A nanobody on a bacterial rhodanese-like domain: reading the interface one variant at a time

The target is a rhodanese-like domain-containing protein from bacteria, part of a widespread family best known for sulfur-transfer enzymes. The binder is a nanobody, a single antibody domain that reaches its target mainly through three loops, CDR1 to CDR3. Everything here, structures and outcomes alike, is computed rather than measured. Residues are numbered sequentially along each chain.

Target sequence: MVVTSISRDEINSKLNKGEKIILVEALPKKYYDDMHLPGAINIPHDEVDRLAPQLLPDRSAEIIVYCASLPCPNSEIAAKRLMTLGYSNVKEYREGKQDWHEAGLPVVEQPR
Starting nanobody: QVQLVESGGGLVQAGDSLRLSCAASGRTFSDYDMGWFRQALGKEREFVAVIESSGDYTYYTDSVKGRFTISRDNAKNTVYLQMNSLKPEDTAVYYCARTKDRPYSQIFKERGYAYWGQGTQVTVSS

The predicted pose of the binder on its target:
Amino acid sequence: MVVTSISRDEINSKLNKGEKIILVEALPKKYYDDMHLPGAINIPHDEVDRLAPQLLPDRSAEIIVYCASLPCPNSEIAAKRLMTLGYSNVKEYREGKQDWHEAGLPVVEQPR
Amino acid sequence: QVQLVESGGGLVQAGDSLRLSCAASGRTFSDYDMGWFRQALGKEREFVAVIESSGDYTYYTDSVKGRFTISRDNAKNTVYLQMNSLKPEDTAVYYCARTKDRPYSQIFKERGYAYWGQGTQVTVSS
């Protein structure tokens, strides 16, 4: 099973055009709270079966799953699980939120 | 004020195992993620492994998956790296590191870390 990749620039383009995409962070909640992409929801890789029916009711939605960076396996695991559950339009942002943040794009973070 | 001291390095043959230890001083060790990095001669320091503060999650660079295991003992303020099936390519100085207070989830890169040990040499001969 191969997950289609999507780049930072493609995601940003979709957001700027107002396309309906769902950003999913596959990391544990502590990392999501630390920093996440604007509008992203949190579905940790080991909670997909429990949370996806509640949080992702539209099986045809364009869903983009990401984690921290390339060494992080969580986004591939979560994306594959979503595909197994019948989500038909799942992509992975493999370079993750570190790539997003390093490019100077906006993030949500808890205040200091 | 945090000090990290690695130990357990040495010269071994390809296929051997080695266990590295990192003793941390200071309070609140259990609040932080801990990582291992390594630096081969003439190369930049690279991520090897990280363990989440409670020990619930571990992550590894691809070249060590299945061979290395990171663990921690929060009661002893110690993190470990069990290195099995060692290869000459694993030859490096290994560094223990503790994350910043706000690492911005950059646990796979040096800039997410505030404190570093002095390093311990691992040399794997063929």

In its modelled pose, the starting design sits across several target helices and the loops beside them. From CDR1 and CDR2, the binder's Asp33 and Glu52 form salt bridges with the target's Lys30, and Ser53 hydrogen-bonds to the same lysine. Tyr57 packs on Pro28 and His45, while Tyr59 packs on Pro73 and hydrogen-bonds to Asn74. CDR3 supplies the rest: Arg102 pairs with Asp34, Tyr104 reaches Met35 and Glu109, Phe108 covers Ala68, Pro71 and Cys72, and Lys109 and Arg111 both pair with Glu102. Each variant below carries two substitutions and is compared with the current lead, which it replaces only if it ranks higher.

The first variant is Y57R/Y104W, in CDR2 and CDR3. It ranks far lower, so the starting design remains the current lead. Neither new side chain settles into a reliable modelled position, so only the old contacts can guide us. Tyr57 lay against the target's Pro28 and His45, and arginine probably suits that spot less well because it swaps an aromatic ring for a charge.

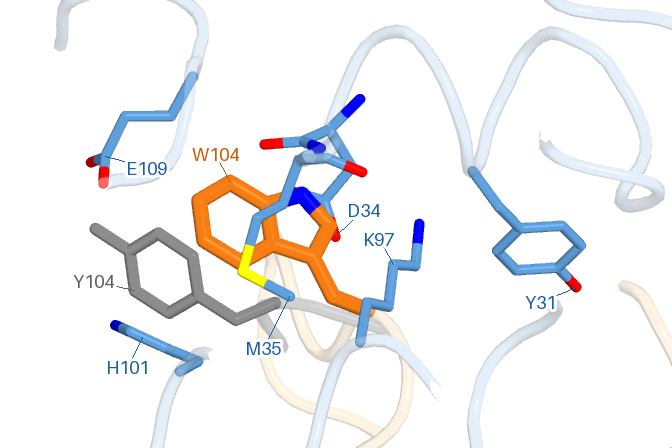
Y104W laid onto the earlier design's pose, with the old side chain in gray, the new one in orange and target residues, including Met35, His101 and Glu109, in blue. Each close-up shows one of several predicted models, with close polar atoms joined by dashes; only those that persist from model to model count as bonds in the text.

Next comes Y59I/R102Y. This variant ranks lower, though not by the widest margin, and the lead is unchanged. Tyr59 had packed on the target's Pro73 and hydrogen-bonded to Asn74; Arg102 had paired with Asp34 and hydrogen-bonded to the backbone of Gln110. Tyrosine at 102 has no positive charge to offer Asp34, a likely part of the loss. The new contacts are not predicted with confidence.

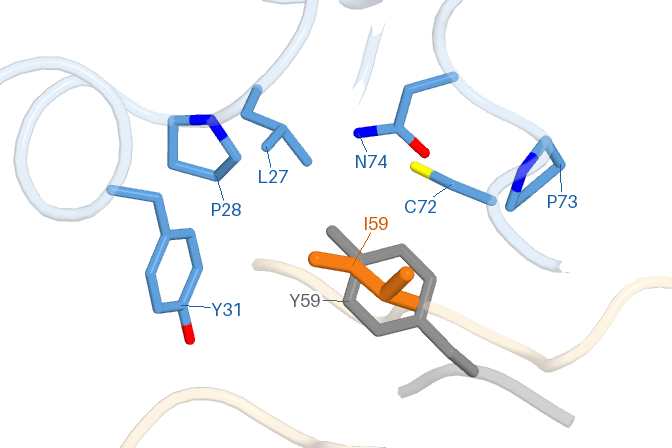
Y59I beside the target's Pro28, Tyr31, Pro73 and Asn74.

Y104W/F108R brings back one substitution with a new partner, and it ranks far lower. The current lead stands. Phe108 packs on the target's Ala68, Pro71 and Cys72, a largely nonpolar patch where a charged arginine is probably a poor match. The variant's own pose is uncertain, and the pairing leaves the share due to Y104W open.

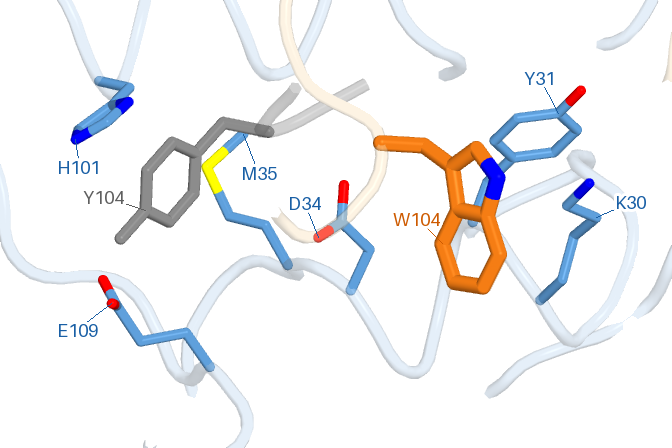
Y104W laid onto the earlier design's pose, near the target's Asp34, Met35, His101 and Glu109.

D33N/E52Y changes CDR1 and CDR2 together. It ranks far lower and is not carried forward. Asp33 and Glu52 both form salt bridges with the target's Lys30, and Asp33 also hydrogen-bonds to Tyr31. Both replacements are uncharged, so the likely cost is the loss of negative charge facing that lysine. No dependable new placement is predicted for either.

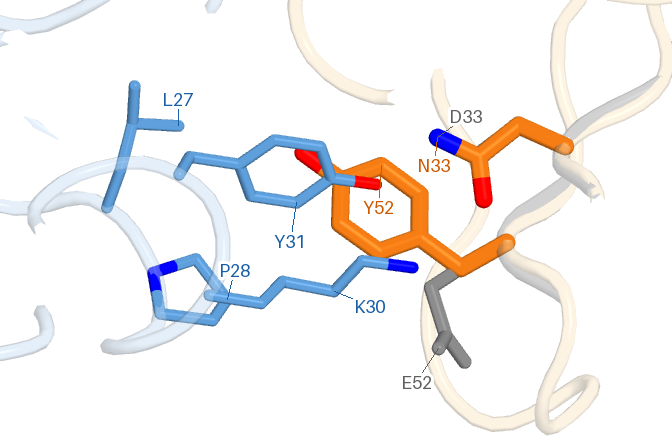
D33N and E52Y laid onto the earlier design's pose, around the target's Lys30 and Tyr31.

In Y59H/P103Y, one substitution falls in CDR2 and the other in CDR3. The variant ranks far lower, leaving the lead as it was. Histidine is aromatic but smaller than tyrosine, so it may cover the target's Pro73 less fully. Pro103 only comes near Asp34, so its contacts say little about what P103Y does, and the modelled pose is too unsure to help.

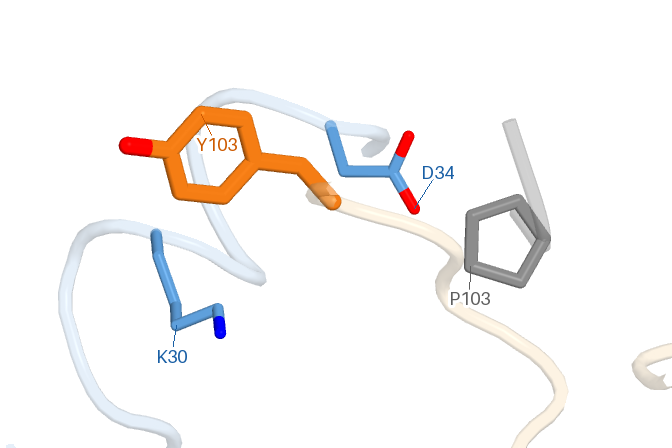
P103Y laid onto the earlier design's pose, near the target's Lys30 and Asp34.

Y59W/Y104R revisits two positions with different side chains. It ranks far higher and becomes the current lead. Trp59 keeps the contact with the target's Pro73 and the hydrogen bond to Asn74, and also packs on Pro28 and Tyr31. Arg104 still packs on Met35 and keeps its backbone hydrogen bond to Asp34, while gaining a salt bridge with Glu109 and a hydrogen bond to His101. Ser105 gives up hydrogen bonds to Tyr31, Asp34 and Gln98, so the gain comes at some cost. A larger aromatic surface and a new opposite-charge pair plausibly both help, but the variant cannot separate them.

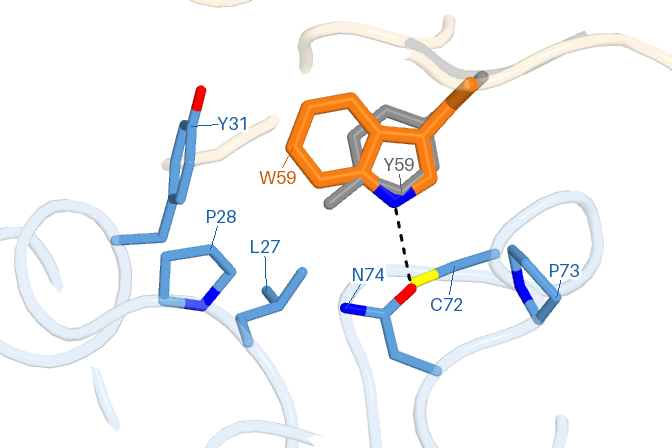
Y59W beside the target's Pro28, Tyr31, Pro73 and Asn74.

R102K/P103I is built on that new lead. It ranks far lower, and the lead holds. In the lead, Arg102 forms salt bridges with both Asp34 and Glu109 of the target and hydrogen-bonds to the backbone of Gln110. Lysine keeps the positive charge but has fewer hydrogen-bonding groups, so it may not serve all these partners at once. Isoleucine at 103 could also contribute, and the prediction gives no firm pose to decide.

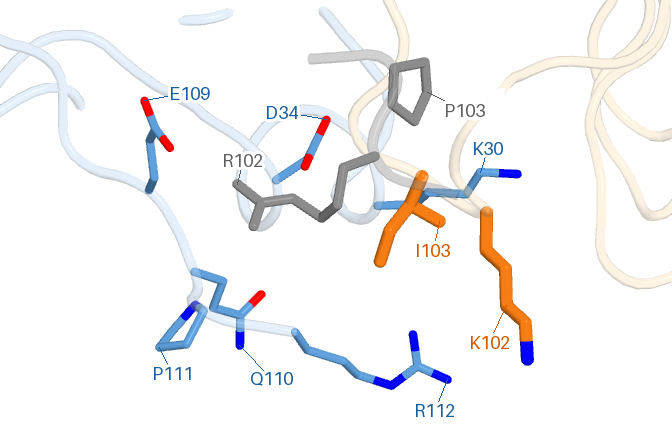
R102K and P103I laid onto the earlier design's pose, near the target's Asp34, Glu109 and Gln110.

Y57W/R104P follows, and it ranks far lower. The lead keeps Tyr57 and Arg104. Tyr57 now packs on the target's Pro28, His45 and Asp46 and hydrogen-bonds to Asp46. Proline at 104 has no charge with which to pair with Glu109, which is one probable loss. How much the bulkier tryptophan at 57 matters is unclear, since neither residue is placed confidently.

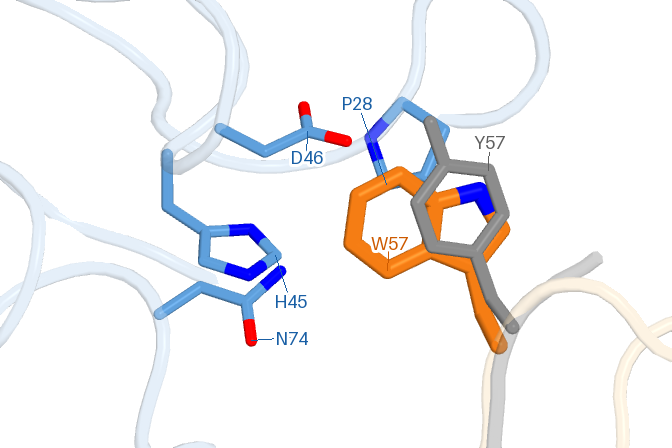
Y57W beside the target's Pro28, His45 and Asp46.

F108R/K109Y tests neighbouring CDR3 positions. It ranks far lower, and the lead does not change. This is F108R's second appearance, with a different partner and an equally large drop, which strengthens the inference that a charge is unwelcome against the target's Ala68, Pro71 and Cys72. Lys109 only packs on Gln98 in the lead, so its contacts give less reason to expect a large effect.

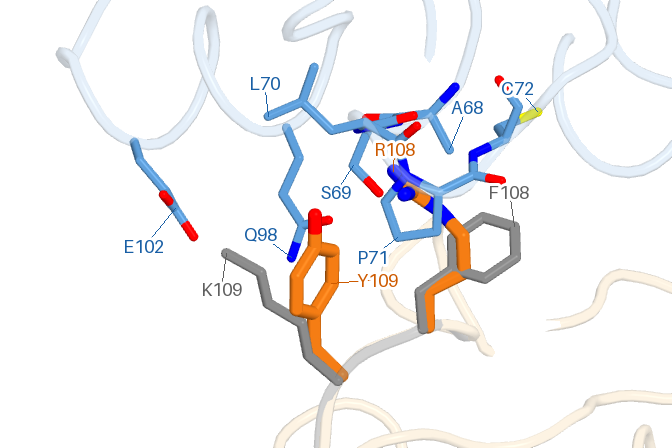
F108R and K109Y laid onto the earlier design's pose, near the target's Ala68, Pro71, Cys72 and Gln98.

Y57F/S105V makes two small changes. The variant ranks far lower, and neither substitution is kept. Tyr57 hydrogen-bonds to the target's Asp46 and Ser105 to Lys97. Each replacement removes a hydroxyl group, so lost hydrogen bonding is the natural inference, although the combined variant does not show which loss weighs more.

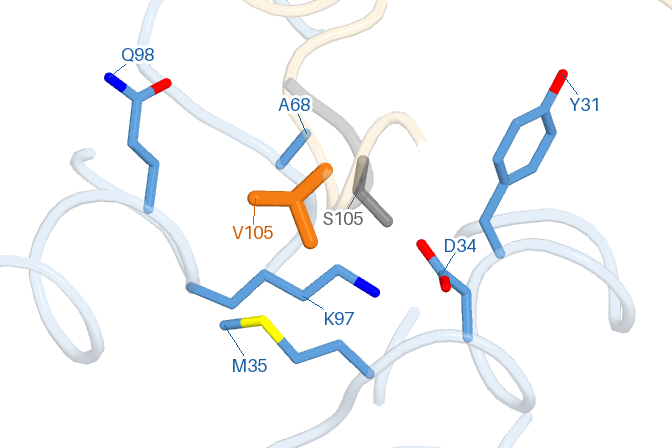
S105V near the target's Tyr31, Asp34, Lys97 and Gln98.

W59F/F108Y exchanges aromatic residues for other aromatics. Even so, it ranks far lower, and the lead persists. Phenylalanine at 59 is smaller than tryptophan and cannot hydrogen-bond to the target's Asn74 through its side chain. Tyrosine at 108 adds a polar group to a mostly nonpolar contact, so either change might hurt. Their new positions remain unresolved.

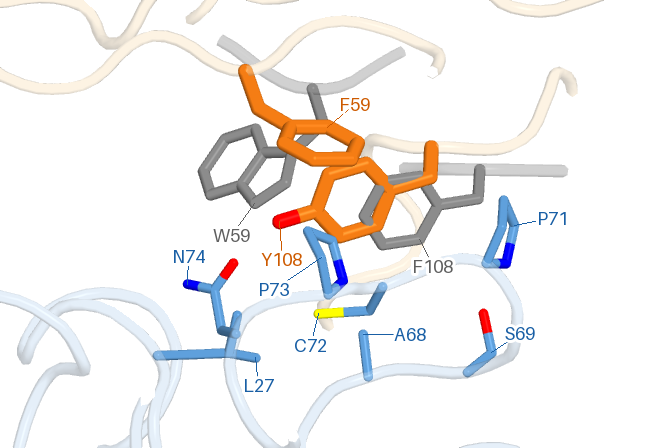
W59F and F108Y near the target's Ala68, Pro71, Pro73 and Asn74.

R102D/R111N alters two CDR3 arginines. It ranks lower, a plain drop rather than a very large one, and the lead stays. Here the new contacts are visible: Asp102 forms a salt bridge with the target's Arg112 but lies close to Asp34, where like charges should repel. Asn111 holds no steady contact, so the salt bridge between Arg111 and Glu102 is gone. Gln106 gains a hydrogen bond to Gln98, evidently not enough to compensate.

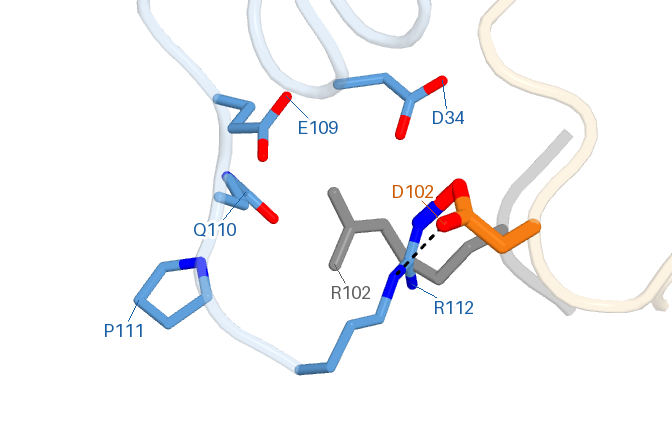
R102D near the target's Asp34, Glu109 and Arg112.

K109G/R111K changes the far end of the CDR3 contact. This variant ranks higher and becomes the current lead. Gly109 gives up the packing on the target's Gln98, while Lys111 preserves the salt bridge with Glu102. The kept charge pair fits with position 111 tolerating the exchange, but the contacts do not explain why the pair ranks above its predecessor, nor which substitution is responsible.

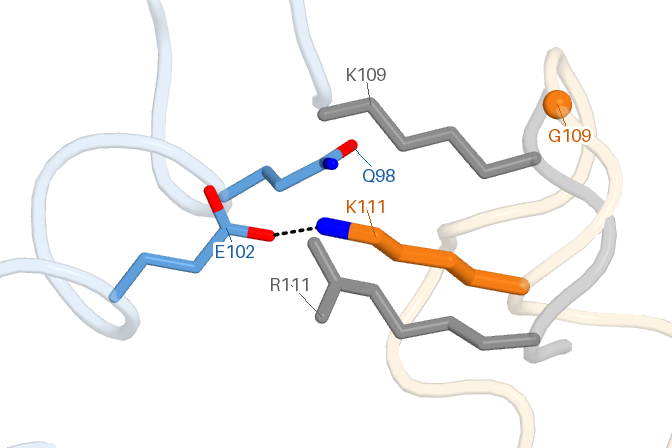
K109G and R111K near the target's Gln98 and Glu102.

S105Y/F108E starts from this updated lead. It ranks far lower and is set aside. Glutamate places a charge where Phe108 packed on the target's Ala68, Pro71 and Cys72, again a doubtful match for that patch. Tyrosine is also much larger than the serine that hydrogen-bonds to Lys97, so both changes may contribute. The prediction offers no trustworthy new pose.

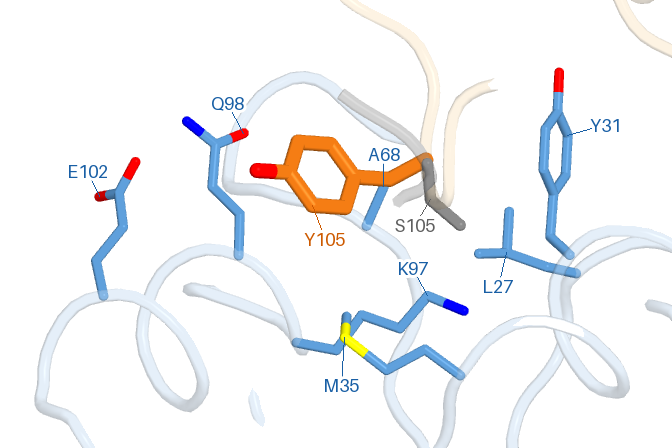
S105Y near the target's Tyr31, Ala68, Lys97 and Gln98.

W59F/R104S again pairs CDR2 with CDR3. It ranks far lower, so Trp59 and Arg104 remain in the lead. Phe59 packs on the target's Leu27 and Pro28 but loses Tyr31, Pro73 and the hydrogen bond to Asn74. Ser104 comes only loosely near Tyr31 and Asp34, and being uncharged it cannot replace the salt bridge with Glu109. Arg102 also loses its salt bridges with Asp34 and Glu109. Ser105 regains hydrogen bonds to Tyr31 and Asp34, but the overall prediction still falls.

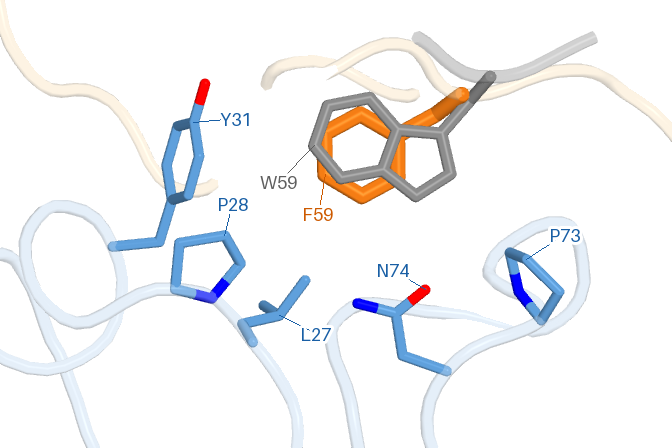
W59F beside the target's Leu27, Pro28, Tyr31, Pro73 and Asn74.

E52Y/Q106I returns to Glu52 with a new partner. The variant ranks far lower, and the lead is retained. As before, E52Y removes a negative charge facing the target's Lys30, a likely contributor. Gln106 packs on Gln98 and hydrogen-bonds to Glu102; isoleucine's side chain cannot make that hydrogen bond. The new arrangement is not confidently modelled.

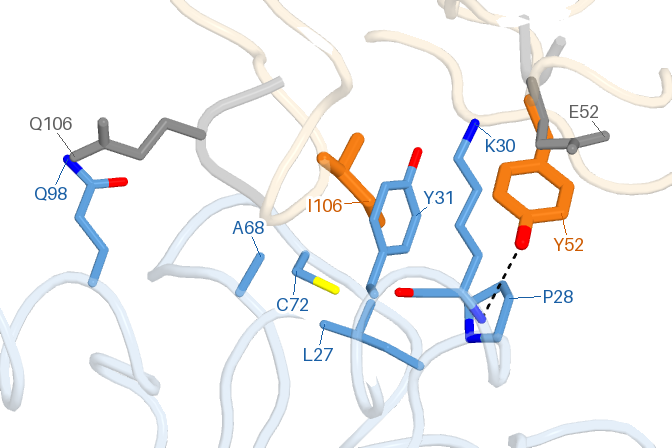
E52Y and Q106I near the target's Lys30, Tyr31 and Gln98.

S53V/P103K touches CDR2 and CDR3. It ranks far lower, with no change of lead. Val53 stays near the target's Lys30 but lacks the side-chain hydrogen bond that Ser53 made. Lys103 makes only slight approaches to Lys30, Tyr31, Asp34 and Gln110. Elsewhere, Arg102 loses its salt bridges with Asp34 and Glu109, and Arg104 sits close to the like-charged Arg112. The reshuffled charges probably matter, though their cause cannot be assigned to one substitution.

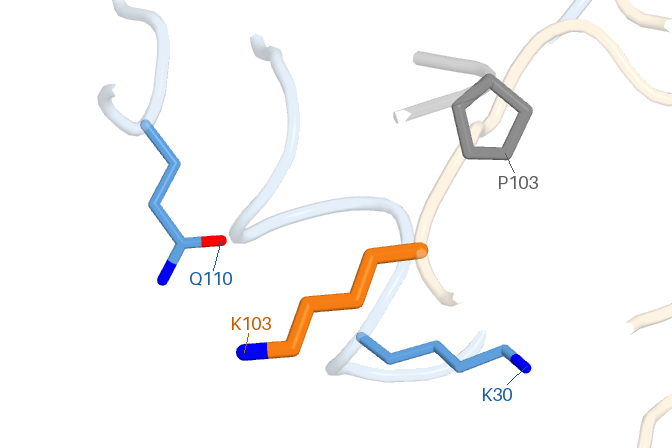
P103K, with the old binder laid onto the new pose, near the target's Lys30 and Gln110.

W59Y/K111Y restores the starting residue at 59 and changes 111. It ranks far lower, and the lead survives intact. Tyrosine at 111 has no positive charge to pair with the target's Glu102, while tyrosine at 59 offers less aromatic surface than tryptophan. Either could account for the drop, and no firm pose separates them.

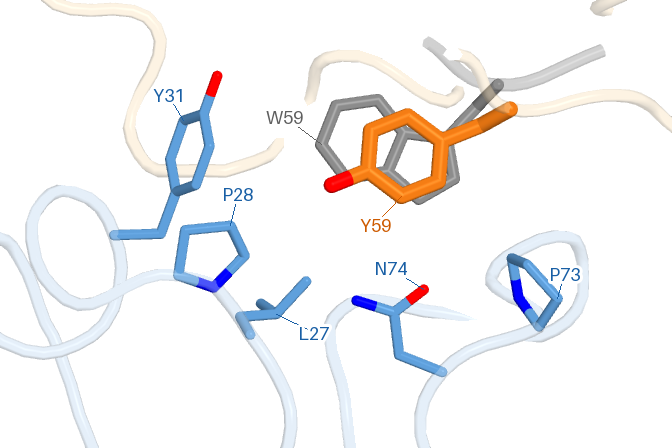
W59Y beside the target's Pro28, Tyr31, Pro73 and Asn74.

The overall best is therefore the lead set by K109G/R111K, which differs from the starting design by Y59W, Y104R, K109G and R111K. It ranks far higher than the start, and its modelled interface is confident.

Final nanobody: QVQLVESGGGLVQAGDSLRLSCAASGRTFSDYDMGWFRQALGKEREFVAVIESSGDYTWYTDSVKGRFTISRDNAKNTVYLQMNSLKPEDTAVYYCARTKDRPRSQIFGEKGYAYWGQGTQVTVSS

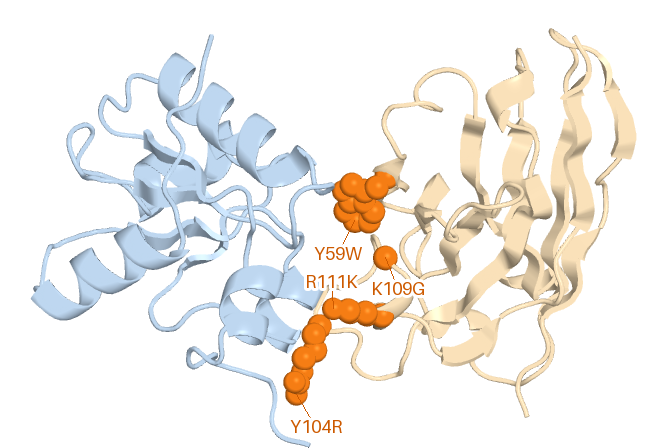
The whole final complex, with the target in pale blue, the binder in pale orange and the side chains that differ from the start as orange spheres.

What does this target want from a binder? The predictions favor negative charge facing Lys30, supplied by Asp33 and Glu52, with Ser53 adding a hydrogen bond. Position 59 favors tryptophan, a broad aromatic that can also hydrogen-bond to Asn74; isoleucine, histidine, phenylalanine and tyrosine all appear in lower-ranking variants. Position 57 favors tyrosine over arginine, tryptophan or phenylalanine.

In CDR3, Arg102 and Arg104 suit the acidic Asp34 and Glu109. Position 108 favors phenylalanine against Ala68, Pro71 and Cys72, with charged replacements and even tyrosine best avoided. Position 111 favors a positive charge near Glu102, from lysine or arginine. Ser105 and Gln106 also look worth keeping, as does Pro103, although its few contacts do not explain why. Lys109 seems dispensable, at least alongside R111K. Because every variant carries two substitutions, these lessons are firmest where a position falters with several partners, as 59 and 108 do, and more tentative where it was tried only once, as with 33, 53 and 106.